# A nanobody against a DUF4176 domain-containing protein

A phenylalanine in a loop of the DUF4176 domain-containing protein from Bombilactobacillus thymidiniphilus marked the site where the starting nanobody rested its CDR3. All structures and binding outcomes here were computed, and none came from an assay.

Target sequence: MNDTILPIGSIVTLQQSTAVPVMIINRTPLYYEKDKCLGYVDYSSVLYPEGLDGDGQELYYFNQEDIADILFLGYRDAEELEFENNYDDIKATFKYPKLTIPVADSDTNPEN

Starting nanobody: QVQLQESGGGLVQPGGSLRLSCAASGDIFRYQALGWYRQSPGKQRELVATIVNGRSRDHVYSVKGRFTISRENAKNAWYLQMNSLKPEDTGVYYCHAELDALRESWGQGTQVTVSS

This is the structural model for those sequences.
């Protein structure tokens, strides 16, 4: 049902924490623990409207199934639509496993 | 995807130093990981050092305190400072960048030879 990946700039709330929305800044980011890549997820994001802070490189990682509400859909050009339409085929080529959130270390505040 | 080009390799005596540079054709500040790998003859390519999510990692996979990785976003470049070089450090050194699960780039490699 929710297999369509959202464009960058979309604003959503998450099922584990609906109080603070996030803005999607990347698709298919890699998730590292220290310097080891554990896998990928559908999205990385920043808090809306705070964005990135000066020393907080805090990104919030989640998948499509973690989305509660879509508050705003980001801009789509023709290349974005093509990426979205082919996303299932594209992710099948990845060499990294897909991670589920919350996996071992995730919570409503993934930084901690 | 950016294109990557290494420089700074060469022949050096044991105990010497080299500074490798990786130049990228575009912006690198968004990349999740910037790194250096090496491959010795007959061995698999191995990670030497990496900067993950914008942090500098002085001793990640080299862990001997001899190698330091740094980045310079304004020049779209990152560097491997190699000190106290040993013959076992001989190999081809590759720079590597990961943007996400889909997009990564490799340099073509630069030879480092540590020999008496």
């Amino acid at each position: 049902m929710n297999d369509t990946i959202l464009p960058i700039g979309s604003i959503v709330t998450l099922q584990q924490s609906t109080a603070v929305p996030v803005m999607i800044i990347n698709r298919t980011p890699l998730y590292y623990e220290k310097d080891k890549c554990l896998g990928y997820v559908d999205y990385s994001s920043v808090l809306y409207p705070e964005g990135l802070d000066g020393d907080g490189q805090e990104l919030y990682y989640f998948n499509q199934e973690d989305i509660a509400d879509i508050l705003f859909l980001g801009y789509r050009d023709a290349e974005e639509l093509e990426f979205e339409n082919n996303y299932d085929d594209i992710k099948a080529t990845f060499k990294y496993p897909k991670l589920t959130i919350p996996v071992a270390d995730s919570d409503t505040n993934p930084e901690n | 995807q950016v294109q990557l080009q290494e420089s700074g390799g060469g022949l050096v005596q044991p105990g010497g130093s080299l500074r490798l540079s990786c130049a990228a054709s575009g912006d690198i500040f968004r990349y999740q990981a910037l790194g250096w790998y090496r491959q010795s003859p007959g061995k698999q390519r191995e990670l030497v050092a990496t900067i993950v999510n914008g942090r500098s990692r002085d001793h990640v996979y080299s862990v001997k305190g001899r190698f330091t990785i740094s980045r310079e976003n304004a020049k779209n470049a990152w560097y491997l400072q190699m000190n106290s070089l040993k013959p076992e450090d001989t190999g081809v050194y590759y720079c590597h960048a990961e943007l996400d699960a889909l997009r990564e780039s490799w340099g073509q490699g630069t030879q480092v030879t540590v020999s008496s």

Numbering runs sequentially along each chain, without an antibody scheme. At the start, CDR3 lay against that phenylalanine, target F94, and its neighbours K95 and Y96. CDR1 met target P29, L30 and Y32, while CDR2 and the framework covered target Y32 and D35. Each step made several changes to the template, meaning the best design so far.

## CDR1, CDR3 and the strand around target L30

Step 1 combined Q32→K in CDR1 with R103→T in CDR3, and predicted binding was greatly reduced. Binder Q32 had rested against target P29 and L30 and hydrogen-bonded to the L30 backbone, whereas R103 had no stable partner. The variant could not be placed reliably. Lysine lacks glutamine's amide, so a lost backbone bond is one possible cause.

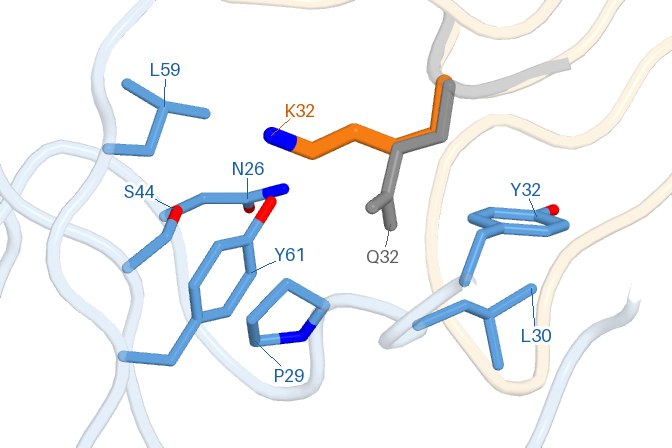
Q32→K laid onto the template's pose, with the old side chain gray, the new one orange and target residues, including P29, L30 and Y32, blue. Only one of the repeated predictions is pictured each time, with dashes for its possible hydrogen bonds; the text counts only contacts that most of the models share.

Step 2 made N53→A in CDR2 with E98→K and E104→D in CDR3, giving a much poorer predicted binder with no dependable pose. Binder N53 had only grazed the target, but E98 had hydrogen-bonded to target Y32 and Y96, and E104 had formed a salt bridge with target K95. Lysine cannot accept hydrogen bonds, and aspartate keeps the charge with less reach.

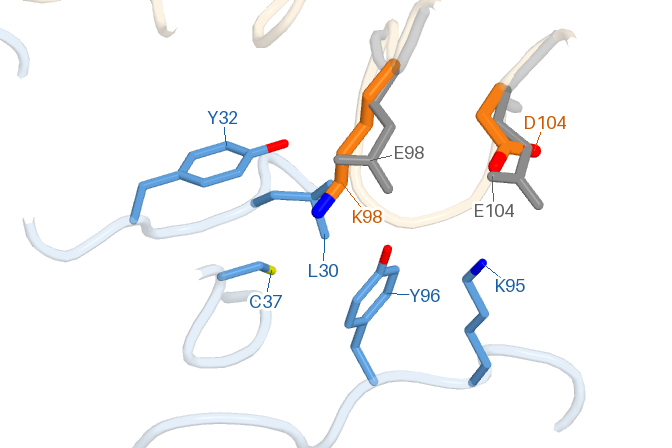
E98→K and E104→D laid onto the template's pose, near target Y32, K95 and Y96.

Step 3, E98→I with E104→T, came out far behind in the prediction, and its placement was uncertain. Isoleucine might preserve E98's packing against target L30 but offers nothing to tyrosine hydroxyls, and threonine cannot form a salt bridge. At least one of the two acids probably mattered.

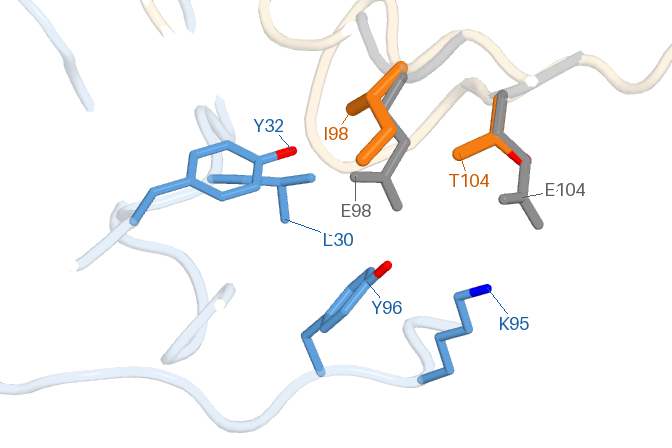
E98→I and E104→T overlaid on the template beside target L30, Y32, K95 and Y96.

## The patches around target F94 and Y32

Step 4 paired V52→I in CDR2 with L102→R in CDR3, and predicted binding was greatly improved. Binder I52 lay against target Y32, as valine had. R102 kept leucine's contacts with target I90 and F94 and also reached F83, plausibly because arginine's long chain and flat, charged tip suit aromatic rings. Elsewhere, binder H59 gained packing against target P110, and binder E98 against target Y96. Neither change was tested alone, and both were carried into the new template.

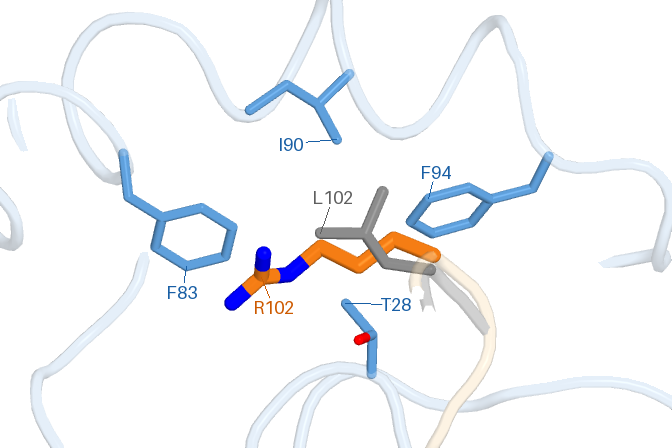
L102→R among target T28, F83, I90 and F94.

Step 5 put T50→A, I52→L and S56→R into CDR2, for a large predicted loss. Binder T50 had touched target D35, and I52 target Y32. Binder S56 had shared a backbone hydrogen bond with target E111 and leaned on N112. No convincing pose emerged to show whether altered packing or arginine's bulk beside the target's tail was responsible.

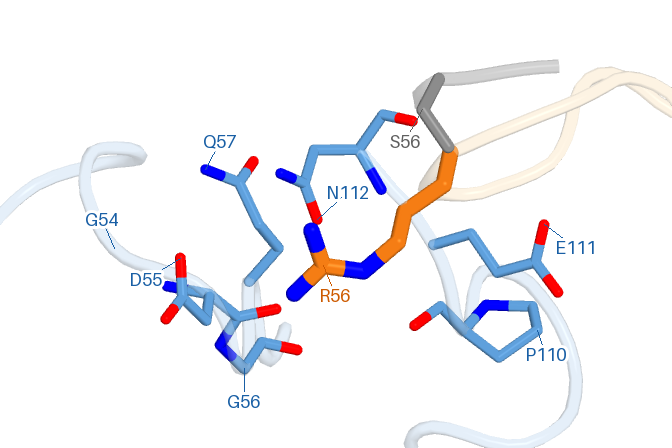
S56→R laid onto the template's pose, near target Q57, E111 and N112.

Step 6 brought together R57→T in CDR2 and E98→L and D100→E in CDR3, and was a far poorer predicted binder. Binder R57 had no lasting contact, and D100 only skimmed target R27 through L30. The variant's position was unresolved, but the likeliest cost was at 98, where leucine cannot hydrogen-bond to the two target tyrosines.

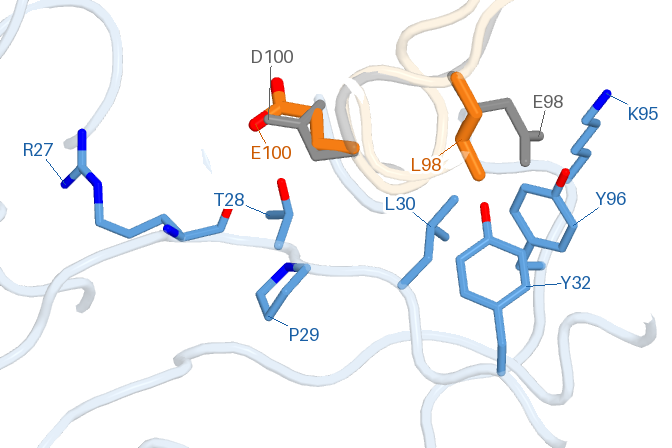
E98→L and D100→E overlaid on the template, with target R27 through L30, Y32 and Y96.

## CDR2, the target's Q57 loop and its tail

In step 7, R55→A, R57→Y and E98→R sharply reduced predicted binding, leaving no trustworthy pose. Binder R55 had lain against target L52, Q57 and L59 and hydrogen-bonded to the Q57 backbone. Alanine is too short for that role, and arginine at 98 would bring positive charge near target K95, so both loops may have suffered.

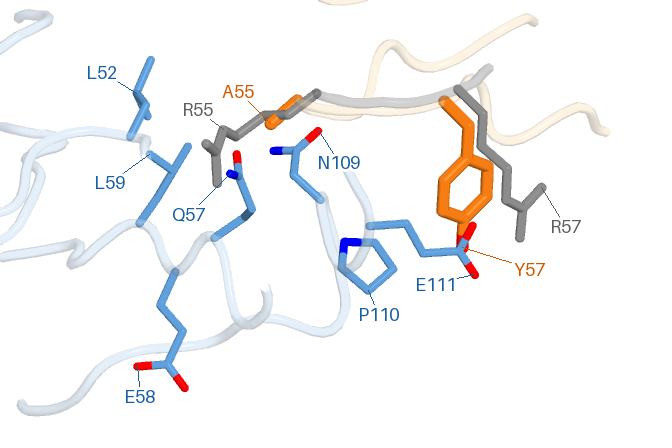
R55→A and R57→Y laid onto the template's pose, beside target L52, Q57 and L59.

Step 8 made I52→V, G54→D and R55→E, and fell far behind in the prediction. Binder V52 touched target Y32 and D35, but neither D54 nor E55 found a steady partner. Binder H59 lost target P110, and binder Y61 lost target D35. New hydrogen bonds from binder D100 and R103 to target N26 apparently did not offset those losses and the missing arginine contacts.

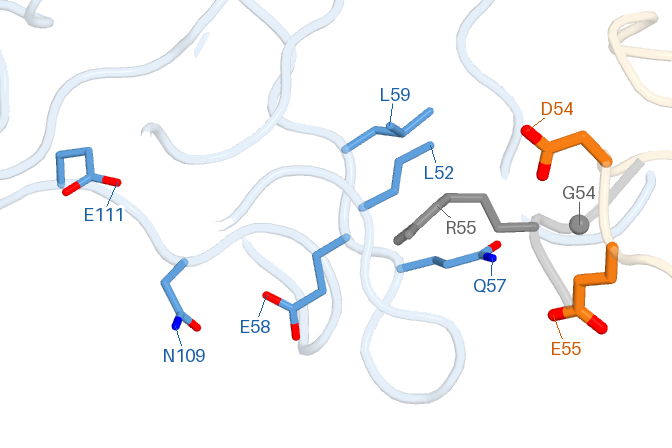
R55→E and G54→D with target L52, Q57, E58 and L59.

Step 9 joined A33→K in CDR1 to S56→F, with a large predicted loss. Binder K33 still rested on target Y32, as alanine had. F56 only brushed target D107, giving up serine's contacts with E111 and N112. Binder R55 also came away from target L59, and H59 from target P110, suggesting that CDR2 accommodated the ring poorly.

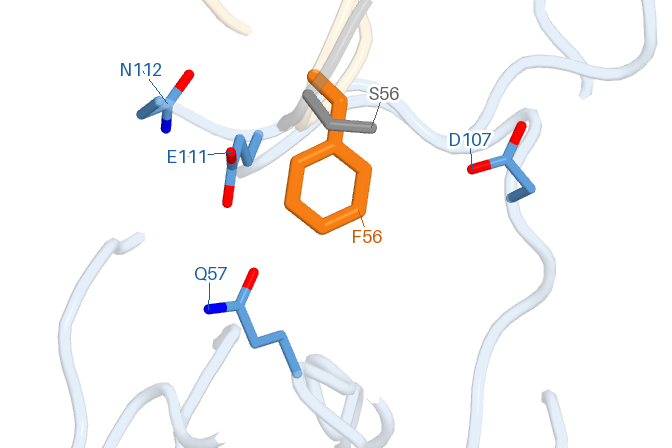
S56→F with target Q57, D107, E111 and N112.

## Across the CDR2 and CDR3 contacts

Step 10, R55→S with R102→S, produced a much poorer predicted binder that could not be positioned with confidence. One arginine had reached the target's Q57 loop, and the other target F83, I90 and F94. Serine probably spanned neither gap.

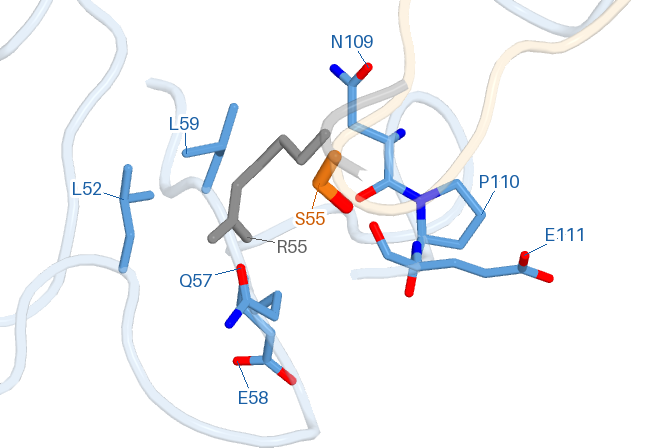
R55→S overlaid on the template, near target L52, Q57 and L59.

Step 11 combined Q32→K, E98→D and R102→P, and predicted binding was heavily reduced. No reliable pose remained, and all three original residues had made contacts: Q32 with the target L30 backbone, E98 with target Y32 and Y96, and R102 with the patch around target F94. Proline also restricts the backbone and may have distorted CDR3.

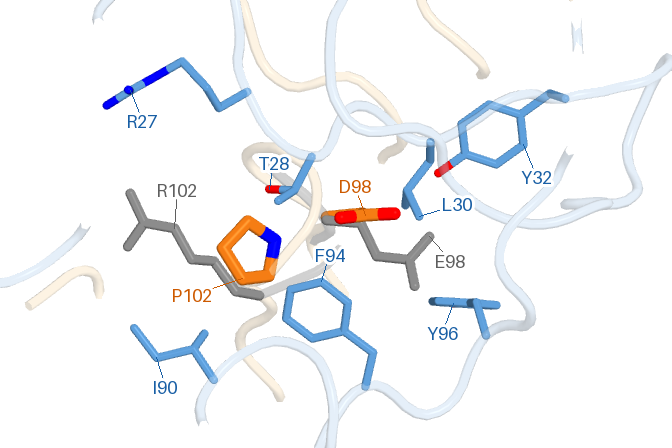
R102→P and E98→D laid onto the template's pose, with target Y32, I90, F94 and Y96.

Step 12 combined G54→D, S56→G and R103→Y, and came out far ahead in the prediction. The pose shifted. Where G54 had lacked a partner, binder D54 lay against target Y32 and hydrogen-bonded to its backbone. Binder G56 gave up serine's hold on the tail and lightly touched the target's Q57 loop, while Y103, like arginine before it, made no steady contact.

Binder Q32 gained a hydrogen bond to target Y61, and binder L47 and I52 met target D35 as T50 loosened from it. Binder Q32 and A33 stopped packing against target Y32. Since D54 had found no partner in step 8, its bond may have depended on a flexible glycine at 56 or on retaining R55. No single change can be credited, and all three entered the template.

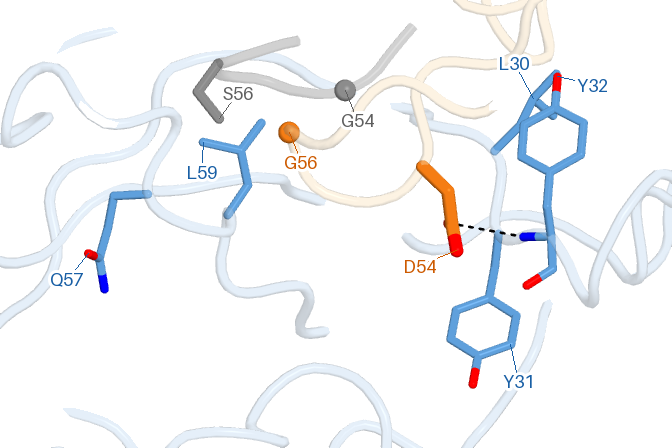
S56→G and G54→D, with the old binder laid onto the new pose, near target Y31, Y32, Q57 and L59.

## The CDR3 tip between target T28 and F94

Step 13 introduced G56→F and A101→F, a large predicted loss with no settled pose. Binder A101 had nestled against target T28, Y40 and F94, with a backbone-to-backbone hydrogen bond to T28. A phenyl ring probably overfilled that space, while the other ring replaced a flexible glycine that had made only light contact.

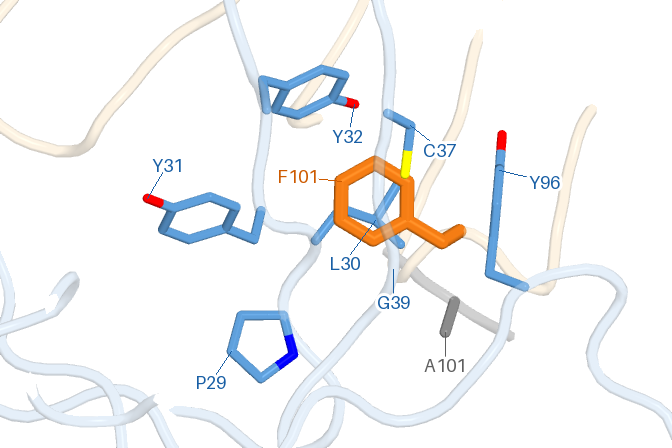
A101→F overlaid on the template, with target P29, L30, Y31, Y32 and Y96.

With I52→Y, A101→V and E104→R, step 14 was a far poorer predicted binder and lacked a credible pose. Even valine may have crowded the alanine's niche. However, tyrosine also added bulk where I52 had met target Y32 and D35, and arginine at 104 replaced the acid paired with target K95 with a positive charge.

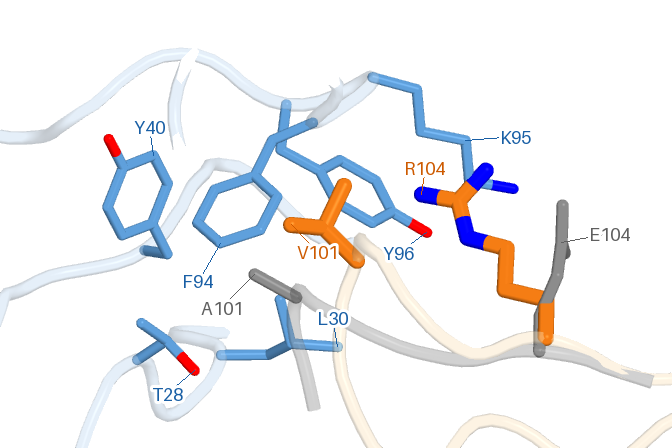
A101→V and E104→R laid onto the template's pose, beside target T28, Y40, F94 and K95.

Step 15 made E98→D, R102→K and E104→L, and predicted binding was reduced, though less steeply than in the earlier losses. In the shifted template, binder E98 and E104 both formed salt bridges with target K95. D98 kept the packing against target L30 and the hydrogen bond to Y96, but neither it nor L104 paired with K95. Binder K102 preserved arginine's bonds to target T28 and the R27 backbone, and its contact with F83 and F94, but lost a bond to N26. The two conservative changes seem to have saved much of the interface.

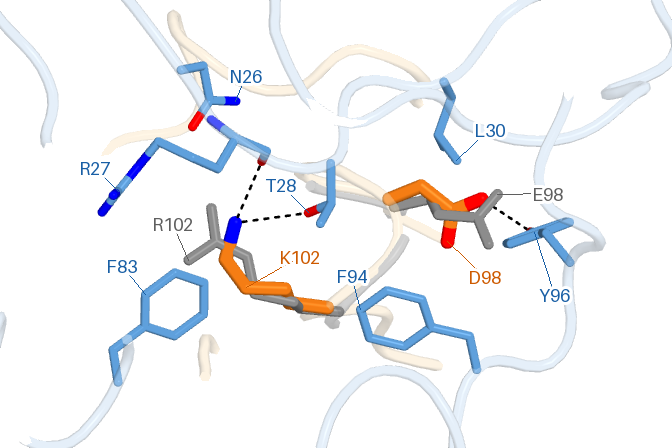
R102→K and E98→D with target N26, R27, T28, L30, F94 and Y96.

Step 16, with I52→V, G56→S and R102→Y, came out far behind in the prediction. Binder Y102 lay against target F83, I90 and F94 but made none of arginine's hydrogen bonds. V52 lost target D35, S56 had no stable partner, and binder D54 and Q32 lost their bonds to target Y32 and Y61, respectively. Older contacts returned, including binder A33 with target Y32 and T50 with target D35, suggesting a slide back toward the earlier pose.

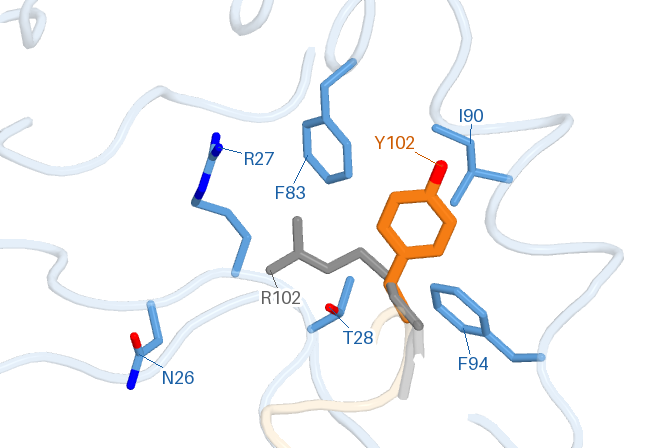
R102→Y among target N26, R27, T28, F83, I90 and F94.

Step 17 made D100→S, A101→G and E104→Q, greatly reducing predicted binding and leaving the pose in doubt. Binder D100 had made only glancing contact. Glycine removed the methyl group that had sat among target T28, Y40 and F94, and glutamine removed a charge facing target K95. Either could have loosened CDR3.

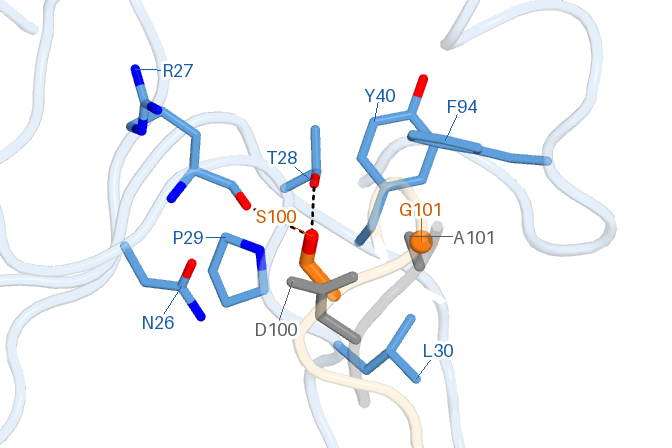
A101→G and D100→S with target N26 through L30, Y40 and F94.

Step 18 spread Q32→Y, T50→N and A101→I across the three CDRs, for a large predicted loss and no dependable placement. Binder T50 had barely reached target D35, so the other changes are likelier causes. Tyrosine probably could not reproduce Q32's bonds to target Y61 and the L30 backbone, and isoleucine may have been too large beside target T28.

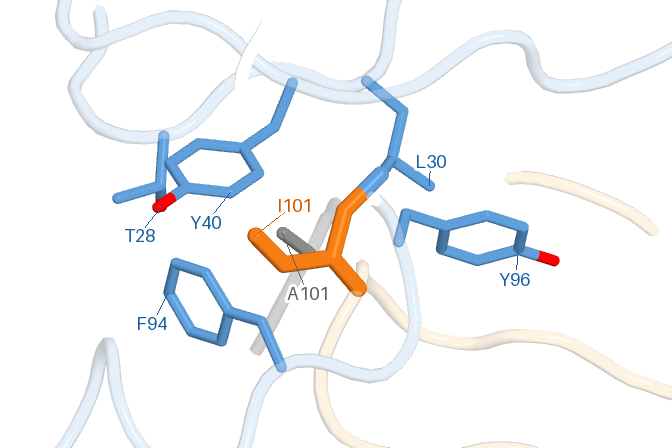
A101→I with target T28, L30, Y40, F94 and Y96.

## The whole interface

The best design was the template from step 12, a far better predicted binder than the start, with a confidently modelled interface. It carried V52→I, G54→D, S56→G, L102→R and R103→Y.

Final nanobody: QVQLQESGGGLVQPGGSLRLSCAASGDIFRYQALGWYRQSPGKQRELVATIINDRGRDHVYSVKGRFTISRENAKNAWYLQMNSLKPEDTGVYYCHAELDARYESWGQGTQVTVSS

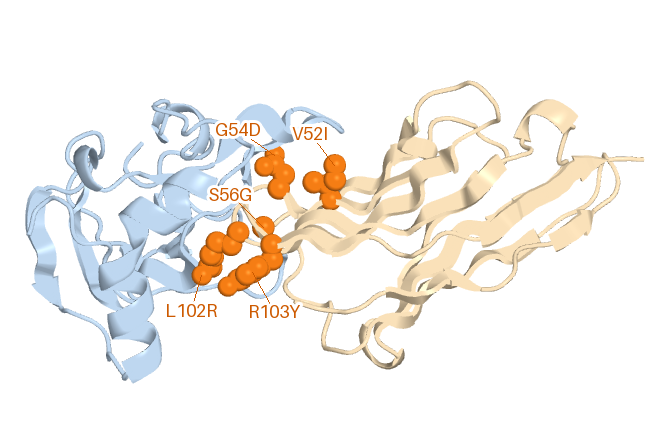
The final complex, with the target pale blue, the binder pale orange and side chains that differ from the start as orange spheres.

Because changes always came in groups, the preference at each position is an inference. In CDR3, the predictions favored glutamates at 98 and 104, facing target K95 and Y96, and alanine at 101, fitted among target T28, Y40 and F94. At 102 they favored arginine, which combined aromatic packing with hydrogen bonds to target N26, R27 and T28. The contacts did not explain any role for binder Y103.

In CDR1, the predictions favored glutamine at 32, bonded to the target L30 backbone. In CDR2, they favored isoleucine at 52 and aspartate at 54 against target Y32, together with glycine at 56 and arginine at 55. That arginine ended up against target Y31 and Y61, with its backbone bonded to target L59.

The predictions argued against removing, shortening or reversing the acids at binder 98 and 104, replacing Q32 or the arginines at 55 and 102, adding bulk at 56, and making position 101 either larger or smaller than alanine.